Designing an antibody Fv against an archaeal Lrp/AsnC family transcriptional regulator

Target sequence: MNAKDIRVYMLVELQPGKERQFAEEILSRGLILDSKVERLDFVHGSYDFIIILHGTMNDVDRRIIEIRKSLYVRKTETLICFEMFTWDEFFKRVHEERENT

Starting Fv, with the heavy and light chains each numbered sequentially: VH: QVQLVQSGAEVKKPGASVKVSCKASGYTFTNHIMHWVRQAPGQRPEWMGWIQPEEEETKYSQKFQDRVNLTRDTSASTVFMELINLRFEDTAIYYCIRGPYFDPWGQGTLVTVSS VL: EIVLTQSPLSLPVTLGQPASISCRSSQDIPQNMFLNPFNWFQQRPGQSPRRLIYKVSERSSGVPDRFSGSGSGTDFTLRISRVEAEDIGVYYCMQGEKGIATFGQGTRLEIK

The two are predicted to dock like this:
């Protein structure tokens, strides 16, 4: 089986006023305590949290399902990422070209 | 009332293994991770790992990852810590502790490794 | 890896006087509005550790209000406003960032 890591932005909308309860719940259940969760942001707008997940498709999908089990979650939207550009990768490529010349 | 009750003290020889149980009561067992920590005589507590009882996912300290195994029995609300290939320096009191904020601690299980 | 360094390691105090224990982290401990995994524990002689303070400053149930915690970033403090005989023991700070727990060396509180 050929596993390749993906990055996902999971947008989470909560029941009104449940931000603290949700954060405490996912901490207590250990859902944000390993490397599969790259970042957790509290946001203002149509959604309340953005969770950046990183891992194999199976691992990420399982984590999303676990988070959706929360009774505080009203809905989620999953955005699968395809990296277009980063400054780190750009400068890494420039460095490698200088080394080869 | 939240309680963590651990199995009794053990005396083991070097090279053996030990399995310590921790029975939880007074809360929803699957809603909280369970940490394991040991404390050798005169030393600070040392974190060994945690288990998520719902999915049986684990995270281990790098120091112990090759020798510790955490499991659970959800029907008995019990977590188990197994440490293999025991050495003299593994003599310590071993604690289970409800996460994420380390309350409560179990009563501790003394494991003595001697020849 | 985060290292916690406690000061002092031995703290003799006269009954009824205040006591203060410092804990310094080798890295900033993030503090946000929902989650902060910095805690203080008391270990009385012959007993399991008992949580006193969690989330930097929140007192556990049943802990007397003479105990208080404060701090941010790399510097954290446990204060006892008036030391009582039952306060004898070892005090540990702990951080749980990313689910990895590390403890300070401990501070032994003794009555002069």
């Amino acid at each position: 089986m050929n596993a390749k890591d993906i990055r996902v932005y999971m947008l989470v909308e909560l029941q009104p006023g449940k931000e603290r309860q949700f954060a405490e719940e996912i901490l207590s259940r250990g859902l944000i305590l390993d490397s599969k969760v790259e970042r957790l942001d509290f946001v203002h707008g149509s959604y309340d949290f953005i969770i950046i997940l990183h891992g194999t498709m199976n691992d990420v999908d399982r984590r999303i399902i676990e988070i959706r089990k929360s009774l505080y979650v009203r809905k989620t939207e999953t955005l699968i990422c395809f990296e277009m550009f980063t400054w780190d990768e750009f400068f890494k490529r420039v460095h490698e070209e200088r080394e080869n010349t | 009332q939240v309680q963590l009750v651990q199995s009794g003290a053990e005396v083991k020889k070097p090279g053996a293994s030990v399995k310590v149980s921790c029975k939880a009561s007074g809360y929803t067992f699957t809603n909280h991770i369970m940490h394991w920590v040991r404390q050798a005589p005169g030393q600070r507590p040392e974190w060994m790992g945690w288990i998520q009882p719902e999915e049986e996912e684990t995270k281990y300290s790098q120091k112990f990852q090759d020798r510790v195994n955490l499991t659970r029995d959800t029907s008995a609300s019990t977590v188990f810590m197994e440490l293999i290939n025991l050495r003299f320096e593994d003599t310590a009191i071993y604690y289970c502790i409800r996460g994420p904020y380390f309350d409560p601690w179990g009563q501790g299980t003394l494991v003595t490794v001697s020849s | 890896e985060i290292v916690l360094t406690q000061s002092p390691l031995s703290l003799p105090v006269t009954l009824g006087q205040p006591a203060s224990i410092s804990c310094r982290s080798s890295q900033d401990i993030p503090q946000n509005m929902f989650l902060n995994p910095f805690n203080w524990f008391q270990q009385r002689p012959g007993q399991s550790p008992r949580r006193l303070i969690y989330k930097v400053s929140e007192r556990s149930s049943g802990v007397p209000d003479r105990f208080s915690g404060s701090g941010s970033g790399t510097d954290f403090t446990l204060r006892i406003s008036r030391v009582e005989a039952e306060d004898i023991g070892v005090y540990y700070c702990m951080q749980g960032e990313k689910g990895i727990a590390t403890f300070g060396q401990g501070t032994r509180l003794e009555i002069k």

All structures here are computed models, and every binding outcome is a prediction drawn from them rather than a measurement.

1. Would I regret ordering heavy E57N/light V56T? No, predicted binding improves, and this becomes the current lead. In CDR-H2, heavy E57 forms a salt bridge with target R63 but sits near the like-charged target D34. Neutral asparagine gives up both and hydrogen-bonds to target E66, plausibly a better fit for a surface of mixed charge. Light 56 makes no lasting contact in either form, though its contribution cannot be separated.

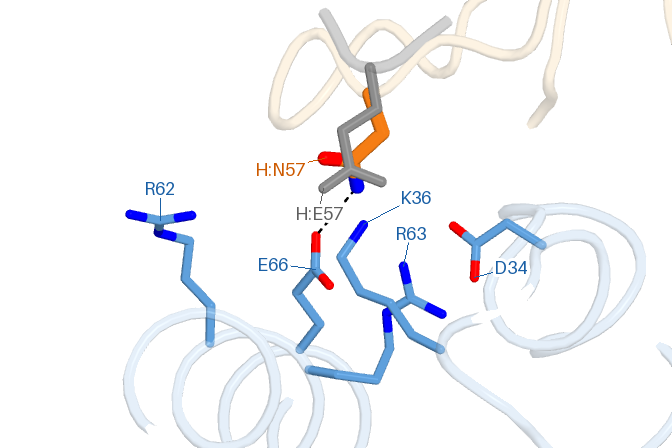
Heavy E57N near target D34, R63 and E66, with the old side chain gray, the new one orange and target residues blue. Only one of the repeated predictions is pictured each time, with dashes for its possible hydrogen bonds; the discussion ignores those that don't recur across predictions.

2. How does heavy N57Y/light F34V stack up against the current lead? Roughly level in predicted binding, so the lead stays. In CDR-L1, light F34 lies against target E19, R20, A23, F42 and F49, whereas the smaller valine reaches only target A23 and L40. Heavy Y57 keeps the hydrogen bond to target E66 and adds packing there, while heavy E55 gains a salt bridge with target R62. Gains and losses may cancel.

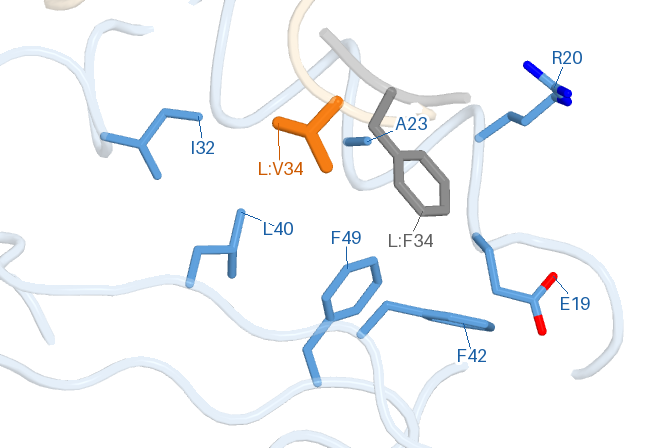
Light F34V among target E19, R20, A23, L40, F42 and F49.

3. What does heavy Q52R/light P37F do to the strength of the complex? It strengthens it in the model, and both mutations carry forward. Heavy Q52 only grazes target R29. Arginine hydrogen-bonds to that residue's backbone, rests against target G30 and forms a salt bridge with target E66, despite the nearby positive target R63. Light F37 reaches target L27, which proline did not. Together these gains apparently outweigh the loss of salt bridges to target K69 and of heavy N57's hydrogen bond.

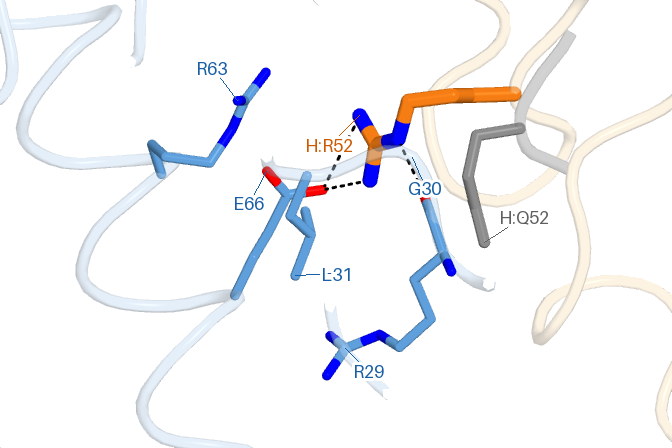
Heavy Q52R beside target R29, G30, R63 and E66.

4. Could you check whether heavy E54V/light K55Y gives the target a stronger partner? No, a weaker one is predicted. Heavy V54 rests against target E66 and removes a clash of charges, but forfeits the salt bridge to target R29. In CDR-L2, light Y55 offers no steady contact in place of lysine's salt bridge to target E24. Losing these charge pairs probably costs more than the new packing returns.

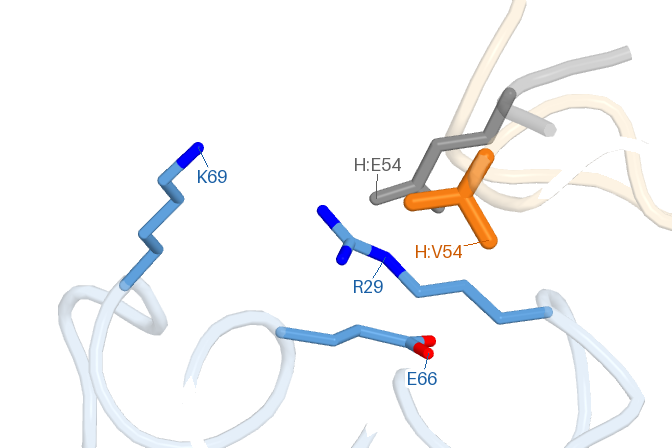
Heavy E54V near target R29, E66 and K69.

5. Would heavy N57S/light P30Y/light L35F be preferred over the current lead? Yes, it is predicted to bind better and takes over. Light L35 by now only brushes target L27, while phenylalanine spreads across target A23, L27, I32 and L40. A broad ring covering this hydrophobic patch is the likeliest explanation, although the mutations arrive together. Heavy S57 loses asparagine's faint contacts with target D34 and R63, and light 30 has no stable contact before or after.

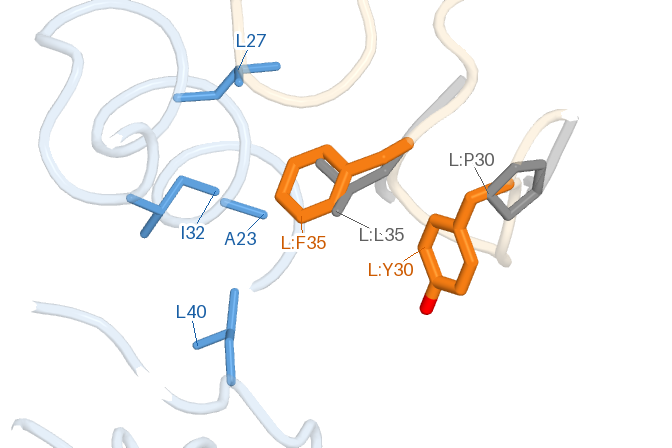
Light L35F and P30Y, shown with target A23, L27, I32 and L40.

6. Is heavy R52K/Y101F an order I would regret? Probably, as predicted binding falls sharply. Heavy K52 keeps the charge but pairs with target D34 instead of E66, and loses the hydrogen bond to the target R29 backbone. In CDR-H3, heavy F101 retains target L27 but loses tyrosine's contact with target E24. Arginine's branched tip and tyrosine's hydroxyl may each matter, however conservative the swaps look.

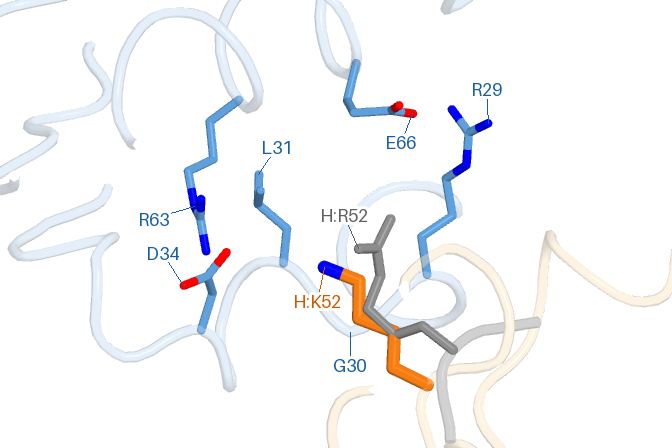
Heavy R52K near target R29, G30, D34 and E66.

7. Where does light F37L/G99F stand against the current lead? Behind it in predicted binding. Light L37 still meets target L27. In CDR-L3, light G99 scarcely reaches target L33, whereas phenylalanine contacts target L27, I32 and L33. Yet light M33 loses target F42, and light F35 loses target A23. The added bulk may unsettle CDR-L1, but the contacts do not clearly explain the decline.

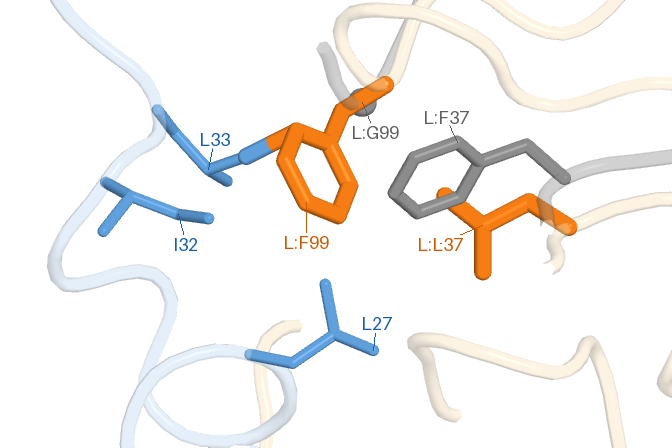
Light G99F and F37L beside target L27, I32 and L33.

8. How does heavy H32Y/R52Q/S57T affect the strength of the complex? It is predicted to weaken it. In CDR-H1, heavy Y32 firms up histidine's marginal contact with target S28, while heavy T57, like serine, makes no lasting contact. Heavy Q52 preserves the hydrogen bond to the target R29 backbone but cannot form the salt bridge with target E66. That hydrogen bond alone seems insufficient.

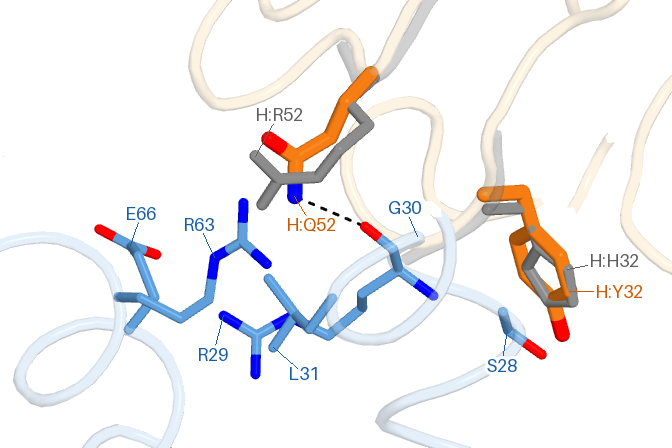
Heavy R52Q and H32Y near target S28, R29, G30 and E66.

9. Does heavy R52N/light F34K/light F35M give the target a stronger partner? No, a far weaker one in the model. Heavy N52 keeps only the hydrogen bond to the target R29 backbone. Light K34 trades the ring's broad packing for glancing contact with target E24 and F42, and light M35 holds only target I32. Stripping the hydrophobic patch while losing the salt bridge to target E66 plausibly explains the size of the drop.

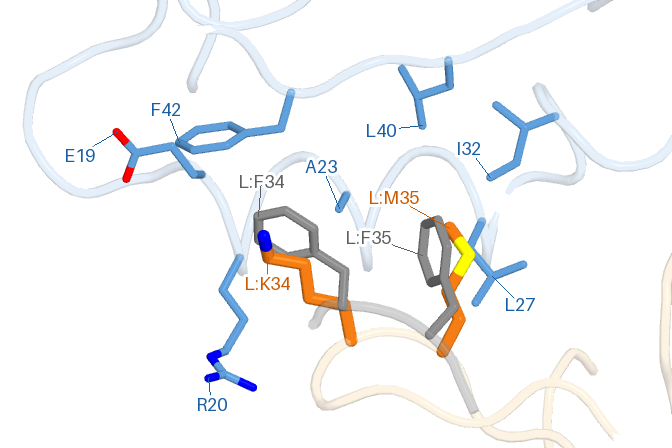
Light F34K and F35M, shown with target A23, L27, I32, L40 and F42.

10. Would heavy P100E/light F37L be the better choice for engaging the target? No, the current lead is predicted to bind far better. Heavy P100 sits against target L27 and S28, but glutamate keeps only L27. Light L37 now hardly reaches target L27, and light F35 loses target L40. Replacing a rigid proline may loosen CDR-H3, and it also puts a charge beside a hydrophobic residue.

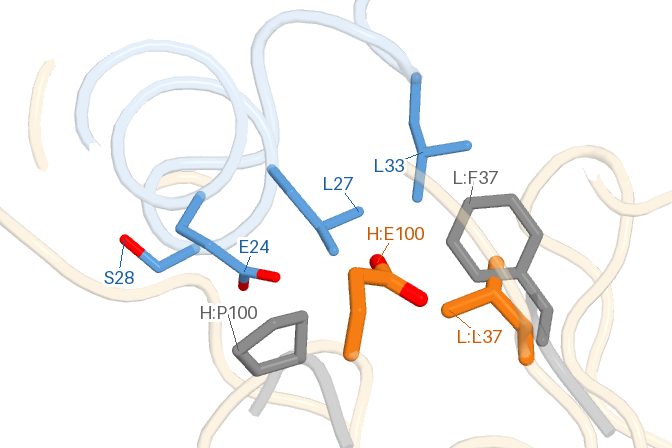
Heavy P100E and light F37L near target E24, L27 and S28.

11. Would I be sorry to have ordered heavy E55S/heavy Y101F/light F35I? Probably, since predicted binding worsens. Heavy S55 removes repulsion from target E66 but loses packing against target R62. Heavy F101 this time keeps neither target E24 nor L27, and light I35 retains only target L27. Isoleucine is hydrophobic, but seems too compact to span the patch that phenylalanine covers.

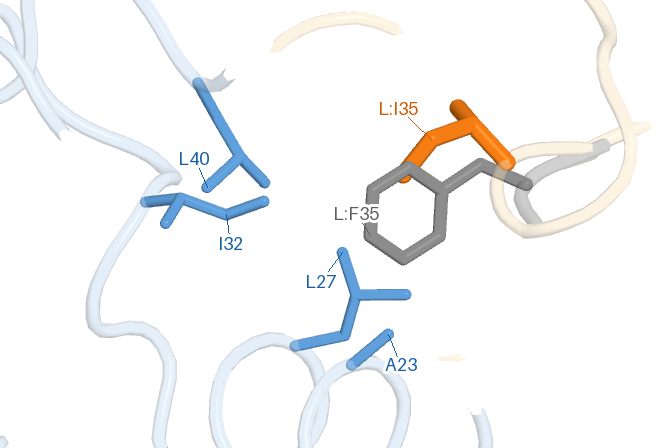
Light F35I facing target A23, L27, I32 and L40.

12. How does heavy R52G/light F35V compare with the current lead? It falls far behind in predicted binding. Neither new residue holds a target contact, so arginine's links to target R29, G30 and E66 vanish along with the ring's hydrophobic packing. Heavy I33, W50 and P53 pick up contacts around target R29 and G30, apparently too little to compensate.

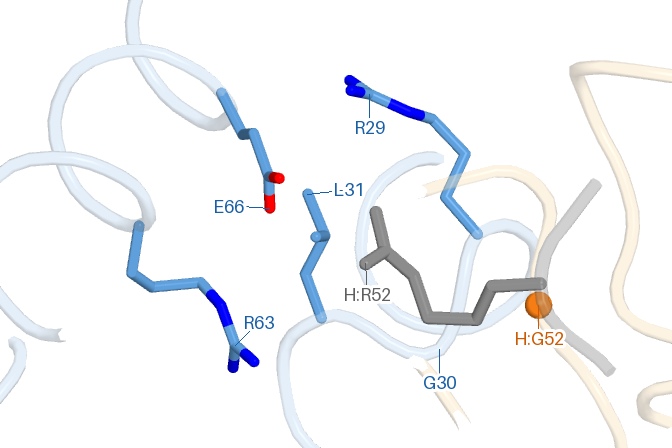
Heavy R52G, shown with target R29, G30, R63 and E66.

13. What happens to the complex with heavy N31V/heavy Y101D/light F35E? It is predicted to weaken greatly. Heavy V31 turns faint contacts into backbone hydrogen bonds with target S28 and R29. However, heavy D101 loses target E24 and L27, and light E35 merely skims target L27 and I32. Acidic side chains are probably poor substitutes for rings on a hydrophobic surface bordered by glutamate.

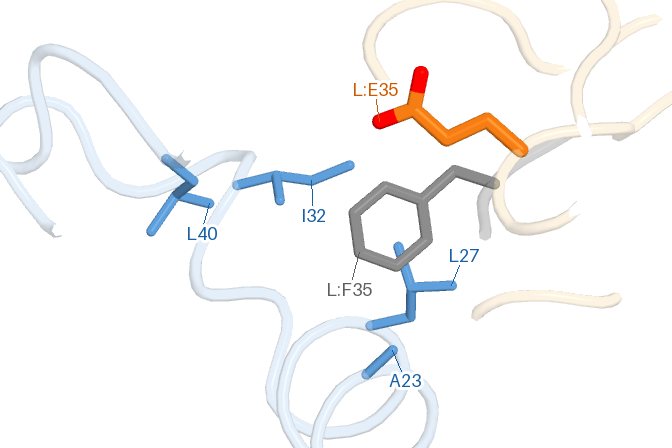
Light F35E facing target A23, L27, I32 and L40.

14. Could you check whether heavy P100R/light F37Y makes a stronger partner? No, the prediction is a much weaker one. Heavy R100 gains a salt bridge with target E24 and keeps target S28, but leaves target L27. Light Y37 only grazes target L27 and I32. As in trial 10, poorer coverage of target L27 and the loss of proline's rigidity may be responsible.

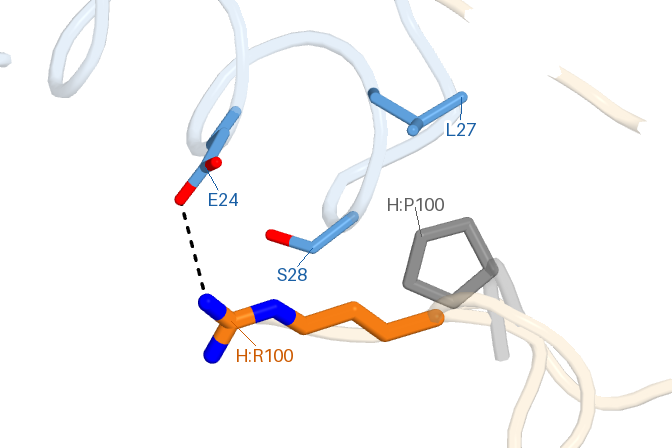
Heavy P100R near target E24, L27 and S28.

15. Would heavy T30Q/N31T be preferred over the current lead? No, predicted binding is about the same, and the lead stays. Heavy Q30 loses threonine's slight contact with target R29, while heavy T31 brushes target S28 and R29 just as asparagine does. These CDR-H1 side chains seem peripheral.

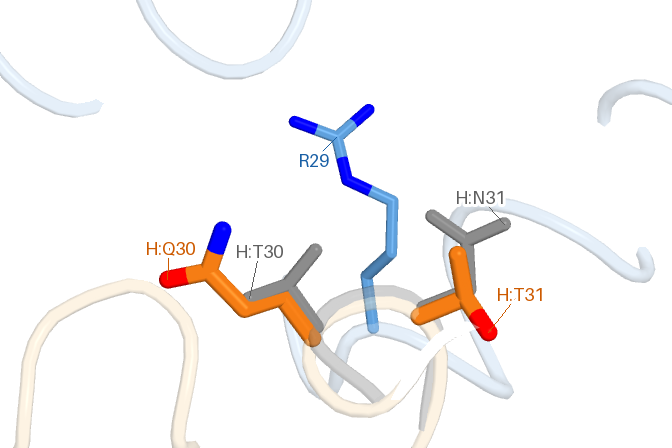
Heavy N31T and T30Q beside target R29.

The best design is the lead from trial 5, with a confidently modelled interface and far better predicted binding than the start. It carries heavy Q52R/E57S and light P30Y/L35F/P37F/V56T.

Final Fv: VH: QVQLVQSGAEVKKPGASVKVSCKASGYTFTNHIMHWVRQAPGQRPEWMGWIRPEEESTKYSQKFQDRVNLTRDTSASTVFMELINLRFEDTAIYYCIRGPYFDPWGQGTLVTVSS VL: EIVLTQSPLSLPVTLGQPASISCRSSQDIYQNMFFNFFNWFQQRPGQSPRRLIYKTSERSSGVPDRFSGSGSGTDFTLRISRVEAEDIGVYYCMQGEKGIATFGQGTRLEIK

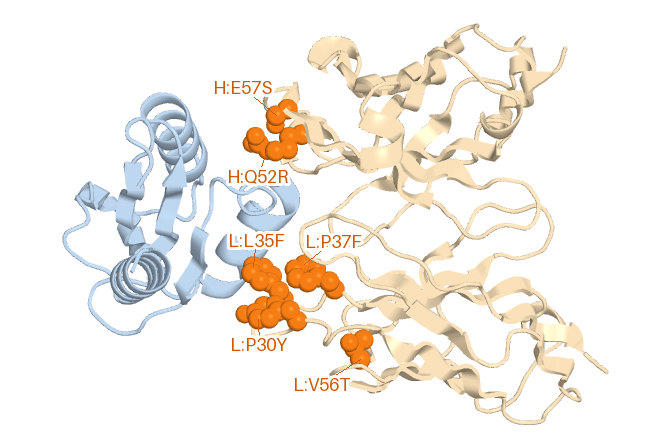
The final complex, with the target pale blue, the binder pale orange and side chains that differ from the start as orange spheres.

Because mutations always come in groups, each position's role is an inference. The predictions favor broad hydrophobic coverage of target A23, L27, I32 and L40 by light F35, with light F37, heavy P100 and heavy Y101 also gathered around target L27. Light F34 extends that coverage to target F42 and F49, although valine is tolerated there alongside heavy N57Y.

On the polar side, the predictions favor arginine at heavy 52, which reaches both the target R29 backbone and target E66. They also favor keeping an acid at heavy 54 for target R29 and a base at light 55 for target E24, with a neutral residue at heavy 57. They disfavor smaller or charged replacements at light 35, shorter side chains at heavy 52, charges at heavy 100, and giving up the tyrosine at heavy 101 or the phenylalanine at light 37.